# Substitution by substitution: a nanobody against a bacterial helicase domain protein

The target, a bacterial helicase domain protein: MSTAPVDTQISAARARAIVMEIERGLGFEPTDREFEKLGYDIESRVPGTGRLRFIEVKGRASGADTITVTRNEILHSLNKPEDFILVIVEFTGDNTHRAHYLRQPFQREPDFGVTSVNYDLADLLAQAGEPS

The starting nanobody, numbered sequentially along the chain: EVQLVESGGGLVQPGGSLTLSCAASGSISSNNYMAWYRQAPGKKRELVAGINSGGKTYYADSVKGRFTISRDNAKNSVYLQMNSLRAEDTAVYYCAVFLIGPSVEYHWGQGTLVTVSS

Modelled complex:
């Protein structure tokens, strides 16, 4: 069901919408900035402190093997390691998903000339936590 | 299983008021976010207002100052007070709940029609 081919653009937009609502549920103040191509999708403010959470969202059908991360996303994560969050949304059912929050998911810059990197999803999820 | 029951929709004149109500039943986790969305014909469903379990509220810019969301945690209910209604507020309004935990679940109501017409 959720393993059927899904238009990547629709899946990405759906995953961002889910994370926007999770951030609101957690009490943060998210803004979708995907169109600005900043190396992350969502800028989520922590009330009372003015600190920002820089969130990149990847959506995947349940059972996917890898995710693709762009050079700009990796570089942004390395430049703001304490504030960058990778969120992986696994679509597990029609109205049920798992959202995995990863902090400091990347440890090194991509090799010269590489525009994107494929990461093993199981390896990333091993370091992931619940929405926080 | 979670069920959402909406009420309060109807026909109202421009400048009028309506109150929408939504009651959630079933297993509702303590960490949840309840919201109202709306969909006009030919348009995408959009967030109108939301409220988390701690009472923090969120509003679309188009409704700020006119609509007020509130909740009653003991009844697992959410309310939308709509004042100064305009023709562009005409839509089917949907109640939703996001259950936030190791699995994120969301559930939608069936919708209630609000028509703003002179």
């Amino acid at each position: 069901m959720s393993t059927a081919p899904v238009d990547t653009q629709i899946s990405a937009a759906r995953a961002r919408a889910i994370v926007m609502e999770i951030e609101r549920g957690l009490g943060f103040e998210p803004t979708d900035r995907e169109f600005e191509k900043l190396g992350y999708d969502i800028e989520s403010r922590v009330p009372g402190t003015g600190r920002l959470r820089f969130i990149e969202v990847k959506g995947r059908a349940s059972g996917a093997d890898t995710i693709t991360v762009t050079r700009n996303e990796i570089l942004h994560s390395l430049n703001k390691p304490e504030d960058f969050i990778l969120v992986i949304v696994e679509f597990t059912g029609d109205n049920t998903h798992r959202a995995h929050y990863l902090r400091q998911p990347f440890q090194r810059e991509p090799d010269f000339g590489v525009t994107s990197v494929n990461y093993d999803l199981a390896d990333l999820l091993a370091q992931a936590g619940e929405p926080s | 299983e979670v069920q959402l029951v909406e009420s309060g929709g109807g026909l109202v004149q421009p400048g009028g008021s309506l109150t929408l109500s939504c009651a959630a039943s079933g297993s509702i986790s303590s960490n949840n976010y309840m919201a109202w969305y709306r969909q006009a014909p030919g348009k995408k469903r959009e967030l109108v207002a939301g409220i988390n379990s701690g009472g923090k509220t969120y509003y679309a810019d188009s409704v700020k100052g006119r609509f007020t969301i509130s909740r009653d945690n003991a009844k697992n209910s959410v309310y939308l007070q709509m004042n100064s209604l305009r023709a562009e507020d005409t839509a089917v309004y949907y109640c939703a709940v996001f259950l936030i935990g190791p699995s994120v679940e969301y559930h939608w109501g069936q919708g209630t029609l609000v028509t703003v017409s002179s």

All structures and binding effects here are model predictions, so experiments might show something different.

## Step 1: P102R

P102R, in CDR3, leaves predicted binding essentially unchanged. Both residues rest against the target's Glu130. Proline's backbone hydrogen bond to target Arg98 disappears while the binder's Tyr106 gains one to target His97, perhaps an even trade. The starting design remains the incumbent, the best so far.

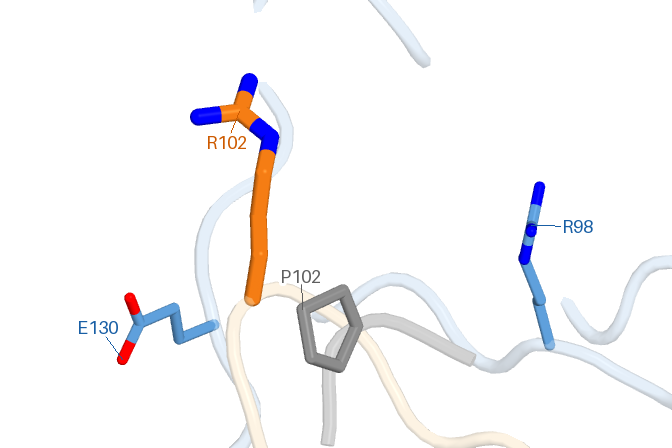
P102R near Arg98 and Glu130, with the old side chain gray, the new one orange and target residues blue. Throughout, dashed lines are the polar contacts of just the one model drawn; the text follows the consensus of the predictions, so the two can differ.

## Step 2: N31Y

N31Y, in CDR1, comes out far behind in the prediction. Asn31 only grazes the target's Gly25 and Leu26, and the variant cannot be placed reliably. A bulky ring may fit poorly beside this helix end.

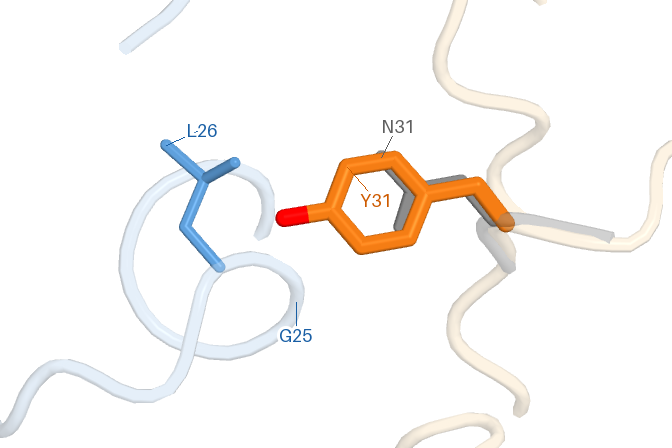
N31Y beside target Gly25 and Leu26.

## Step 3: Y106F

Y106F, in CDR3, is predicted to strengthen binding and is kept. Tyr106 hydrogen-bonds to the target's Arg14, Asp94 and Asn95. Without the hydroxyl, the ring settles against target Ile18, Val89, His97 and Arg98, and its backbone pairs with that of His97. Reaching the hydrophobic isoleucine and valine plausibly outweighs the lost polar bonds.

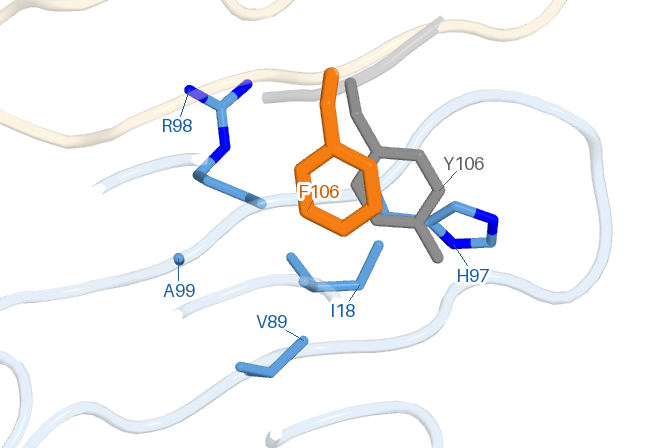
Y106F among target Ile18, Val89, His97 and Arg98, with the old binder overlaid on the new pose.

## Step 4: N52L/F106N

N52L/F106N brings a large predicted loss. In the incumbent, CDR2's Asn52 lies against target Gly25, and Phe106 covers a partly hydrophobic patch. The variant has no dependable pose, and either crowding at 52 or added polarity at 106 could be responsible.

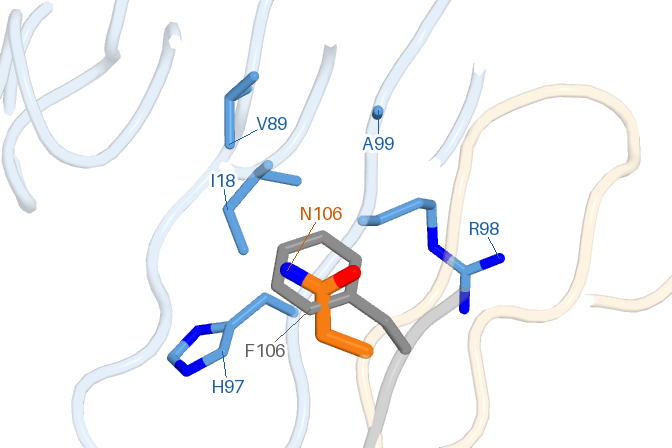
F106N overlaid on the earlier pose, near target Ile18, Val89, His97 and Arg98.

## Step 5: F106A

With F106A, predicted binding is reduced. Alanine keeps none of the ring's contacts with target Ile18, Val89, His97 and Arg98, and the nanobody docks differently. Being nonpolar seems insufficient here without the size to reach the surface.

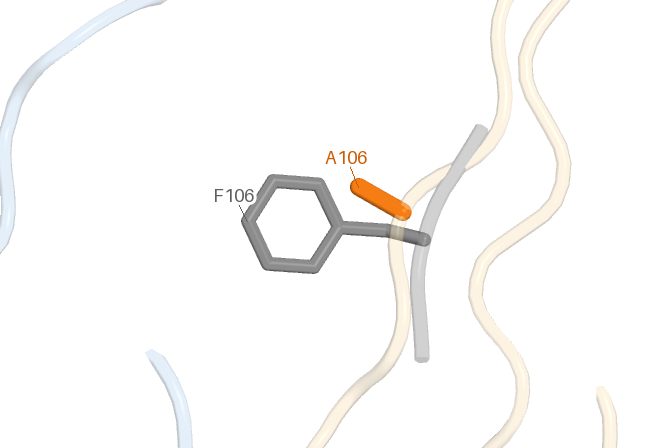
F106A, with the old binder overlaid on the new pose and no target residue close enough to draw.

## Step 6: Y33Q/E105N

The Y33Q/E105N variant is expected to be a much weaker binder. CDR1's Tyr33 hydrogen-bonds to target Glu21 and lies along the helix at Arg24 and Gly25, whereas CDR3's Glu105 only skims a target strand. No reliable pose emerges. Losing the ring is the likelier cause, though the pair cannot be separated.

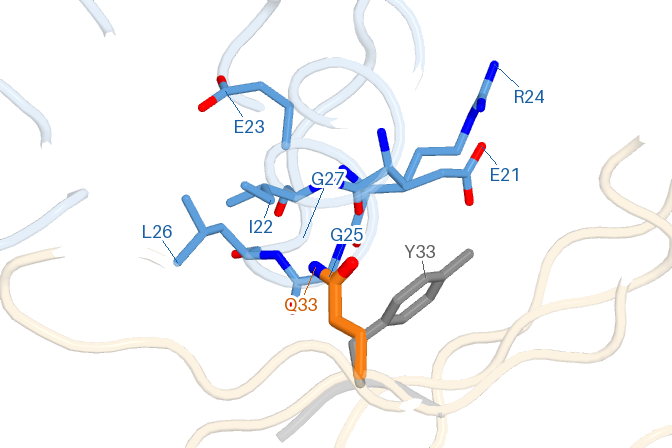
Y33Q overlaid on the earlier pose, near target Glu21, Arg24 and Gly25.

## Step 7: N31L/P102R

N31L/P102R comes out ahead in the prediction and becomes the incumbent. Leu31 brushes target Gly25 and Leu26, where Asn31 has no lasting contact. Arg102 meets target Glu130 more fully than proline, though it approaches the like charge of target Arg98. The binder's Phe106 and His107 also gain hydrogen bonds to target Asn95. P102R alone was neutral, which hints at a role for leucine, but that was before Y106F.

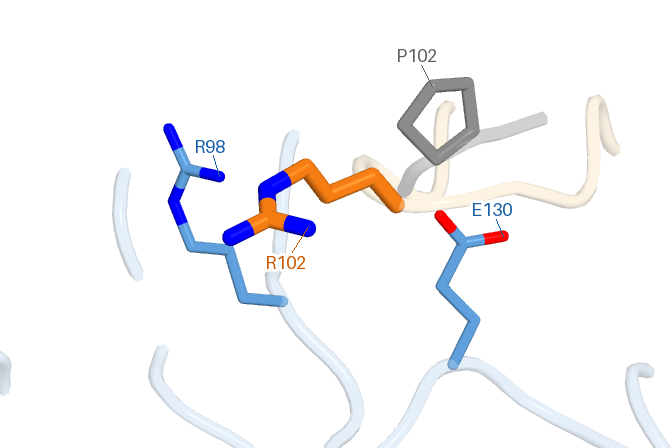
P102R near target Arg98 and Glu130, with the old binder overlaid on the new pose.

## Step 8: E105D

E105D is predicted to weaken binding. Glu105 lightly touches target Asn95 and Thr96, while the shorter aspartate forms a salt bridge with target Arg98. However, the pose shifts: the binder's Tyr33 loses its packing against target Arg24, and its Lys56 against target Gly27 and Glu29. An attractive new charge pair may cost more elsewhere than it earns.

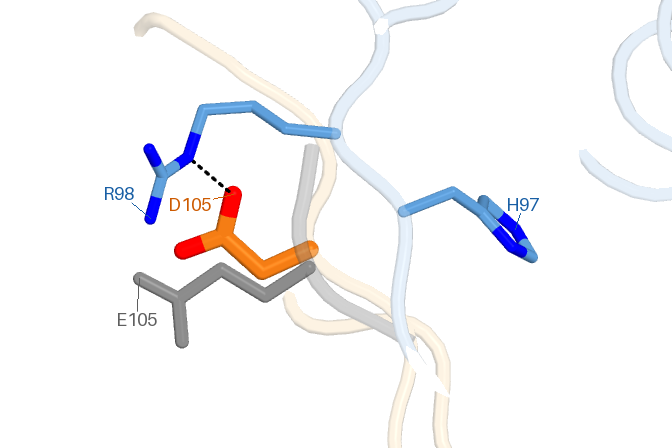
E105D near target His97 and Arg98, with the old binder overlaid on the new pose.

## Step 9: L31N/S103H

The result of L31N/S103H is a predicted loss. Position 31 gives up its light touch on the helix. In CDR3, His103 replaces a scarcely engaged serine, hydrogen-bonding to target Arg98 and leaning on target His100. Again the pose moves, and the framework's Tyr37 loses its hydrogen bond to target Glu21, which may help explain the outcome.

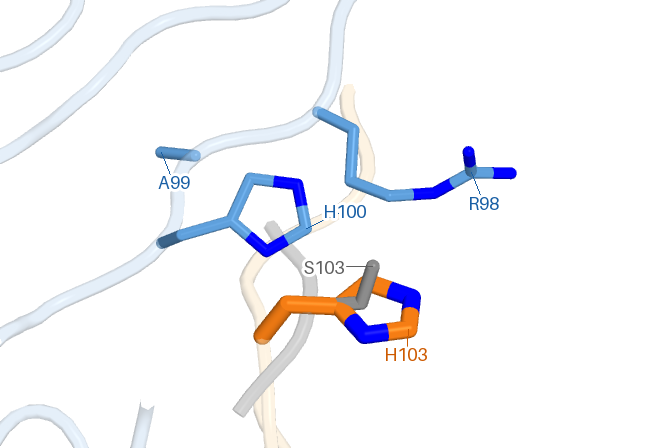
S103H near target Arg98, Ala99 and His100, with the old binder overlaid on the new pose.

## Step 10: Y58D

Predicted binding is improved by Y58D, in CDR2, which carries forward. Tyr58 rests on target Arg24 and hydrogen-bonds to the backbone there and at Phe28, while aspartate only just reaches Arg24. A negative charge near arginine may help, but the contacts do not explain the gain.

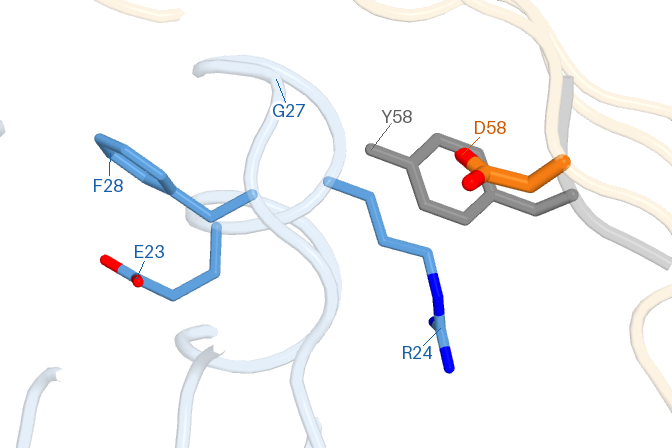
Y58D with target Glu23, Arg24, Gly27 and Phe28.

## Step 11: F98L/E105Y

F98L/E105Y, both in CDR3, falls far behind in the prediction. The incumbent's Phe98 presses against target Glu21, and its Glu105 grazes target Asn95 and Thr96. With no trustworthy pose for the variant, it is unclear whether removing one ring or adding another does the damage.

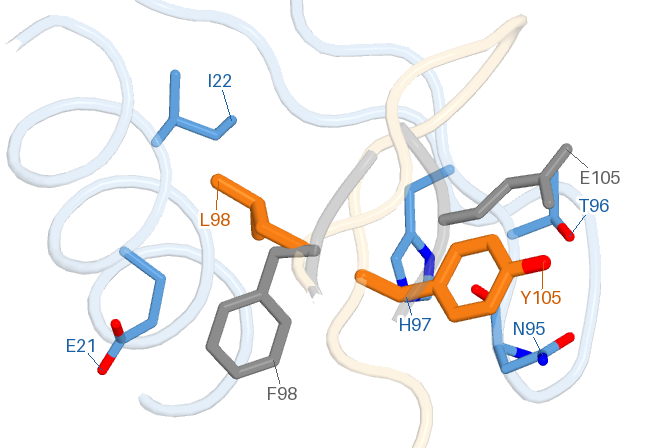
F98L/E105Y overlaid on the earlier pose, near target Glu21, Ile22, Asn95, Thr96 and His97.

## Step 12: F98L/R102Y

F98L/R102Y yields a predicted gain, and both substitutions are kept. The binder's Leu98 retains the contact with target Glu21 and adds hydrophobic Ile22. Where Arg102 makes only glancing contact, Tyr102 lies against target Arg98 and hydrogen-bonds to it, replacing a like charge with a neutral partner. Neither substitution is isolated, but leucine's acceptance here casts suspicion on Tyr105 in step 11.

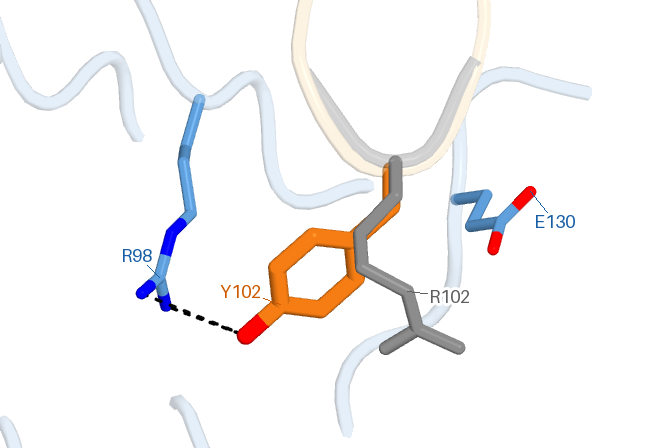
R102Y beside target Arg98 and Glu130.

## Step 13: L31W

L31W reduces predicted binding. Leucine's light contact with target Gly25 and Leu26 goes, and tryptophan finds no stable replacement. The binder's Asn52 also loses its hydrogen bond to Gly25. Together with N31Y, this suggests that large aromatics suit position 31 poorly.

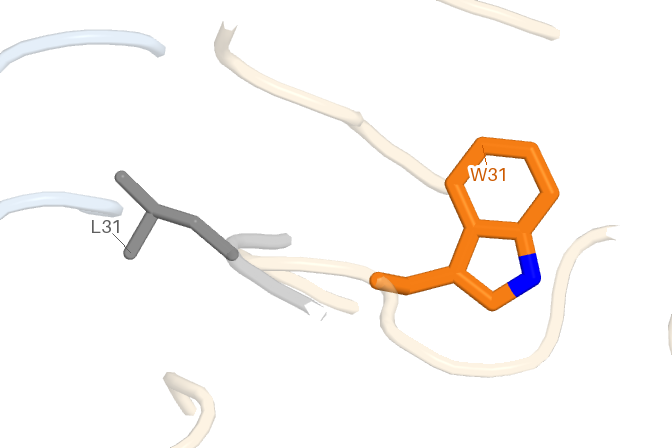
L31W, with the old binder overlaid on the new pose and no target residue near enough to draw.

## Step 14: K56S/F106T

K56S/F106T is predicted to weaken binding greatly. In CDR2, serine loses Lys56's salt bridge to target Glu29 and its contacts with target Gly27 and Pro47. Thr106 keeps backbone bonding to target Asn95 but not the ring's packing against Ile18, Glu21, Asn95 and His97. Either loss could matter.

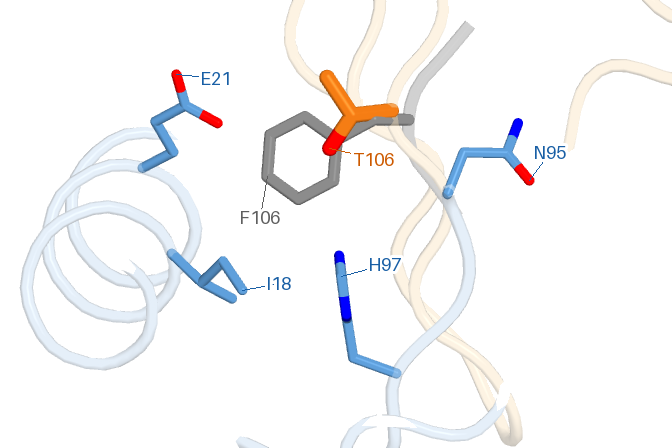
F106T among target Ile18, Glu21, Asn95 and His97.

## Step 15: Y33D/Y102H

Y33D/Y102H is expected to make a far weaker binder. It removes the tyrosine lying on target Arg24 and Gly25 and the one bonded to target Arg98, leaving no convincing pose. Aspartate might also be repelled by target Glu21, but neither substitution is tested alone.

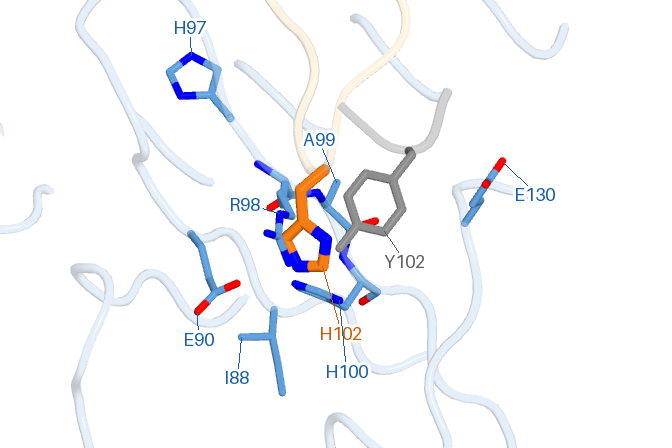
Y102H overlaid on the earlier pose, near target His97, Arg98, His100 and Glu130.

## Step 16: N52L

On its own, N52L causes a large predicted loss. Asn52 sits against target Gly25 and hydrogen-bonds to its backbone, and the variant cannot be docked with confidence. Glycine leaves the backbone exposed, which probably favors a small polar partner over leucine.

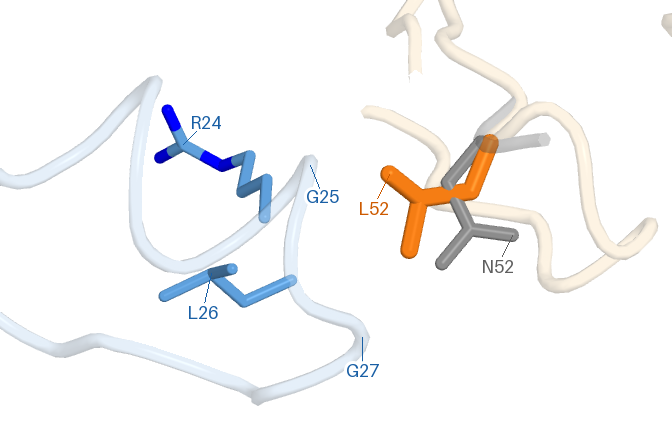
N52L overlaid on the earlier pose, beside target Arg24 through Gly27.

## Step 17: G101I

With G101I, in CDR3, predicted binding is sharply reduced. Gly101 merely brushes target Glu130 and Pro131, yet the variant's placement is uncertain. Lost contacts explain little here; the loop may need glycine's flexibility, or lack room for a branched side chain.

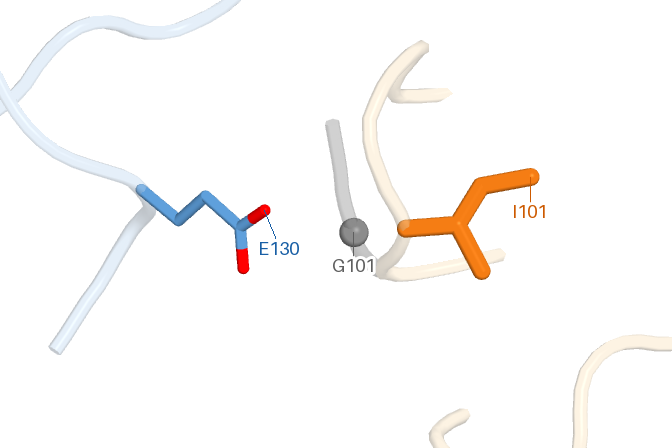
G101I near target Glu130.

## Step 18: N52Y

N52Y comes out far behind in the prediction. Asparagine's close, hydrogen-bonded fit at target Gly25 gives way to an unsettled pose. Tyrosine can hydrogen-bond too, but its hydroxyl probably sits too far out to do the same job.

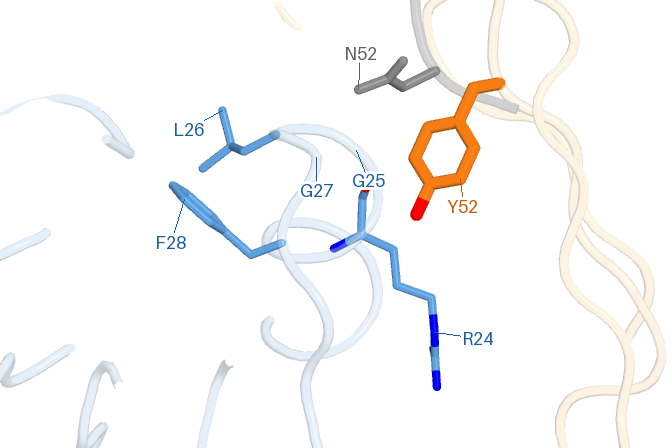
N52Y beside target Arg24 through Phe28.

## The final design: N31L/Y58D/F98L/P102Y/Y106F

The incumbent from step 12 is the best overall, with a confidently modelled interface and predicted binding far better than the start.

Its sequence: EVQLVESGGGLVQPGGSLTLSCAASGSISSLNYMAWYRQAPGKKRELVAGINSGGKTDYADSVKGRFTISRDNAKNSVYLQMNSLRAEDTAVYYCAVLLIGYSVEFHWGQGTLVTVSS

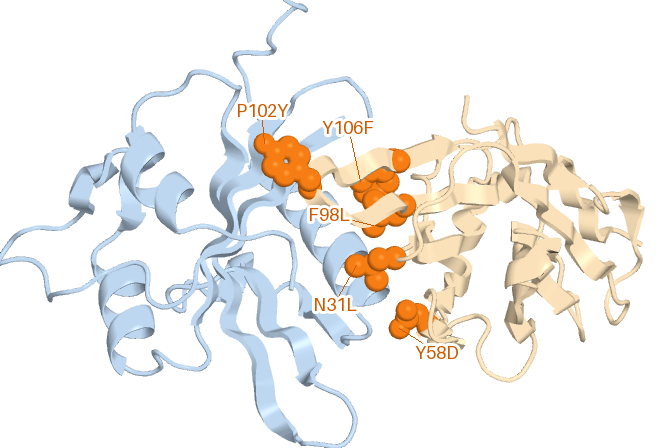
The final complex, with the target pale blue, the binder pale orange and side chains that differ from the start as orange spheres.

## What this target wants from a binder

Along the target's helix and neighboring strand, the predictions favor a largely hydrophobic CDR3. Phenylalanine at 106 reaches target Ile18 and His97, and does better than tyrosine or alanine. The binder's Leu98, Ile100 and Val104 gather around target Ile22, while the backbones of 104 and 106 pair with target His97 and Asn95. Tyr102 offers target Arg98 a neutral, hydrogen-bonding ring, though its gain comes jointly with Leu98.

Around the helix end, they favor small, polar Asn52 at target Gly25. The best design also keeps aromatic Tyr33 over target Arg24, Tyr37 bonded to target Glu21, and positive Lys56 opposite target Glu29. Aspartate is preferred to tyrosine at 58.

The predictions argue against large aromatics at 31, leucine or tyrosine at 52, isoleucine in place of Gly101, aspartate at 105 and small residues at 106. They also suggest caution with new contacts to target Arg98 that come with a shifted pose and lost contacts along the helix.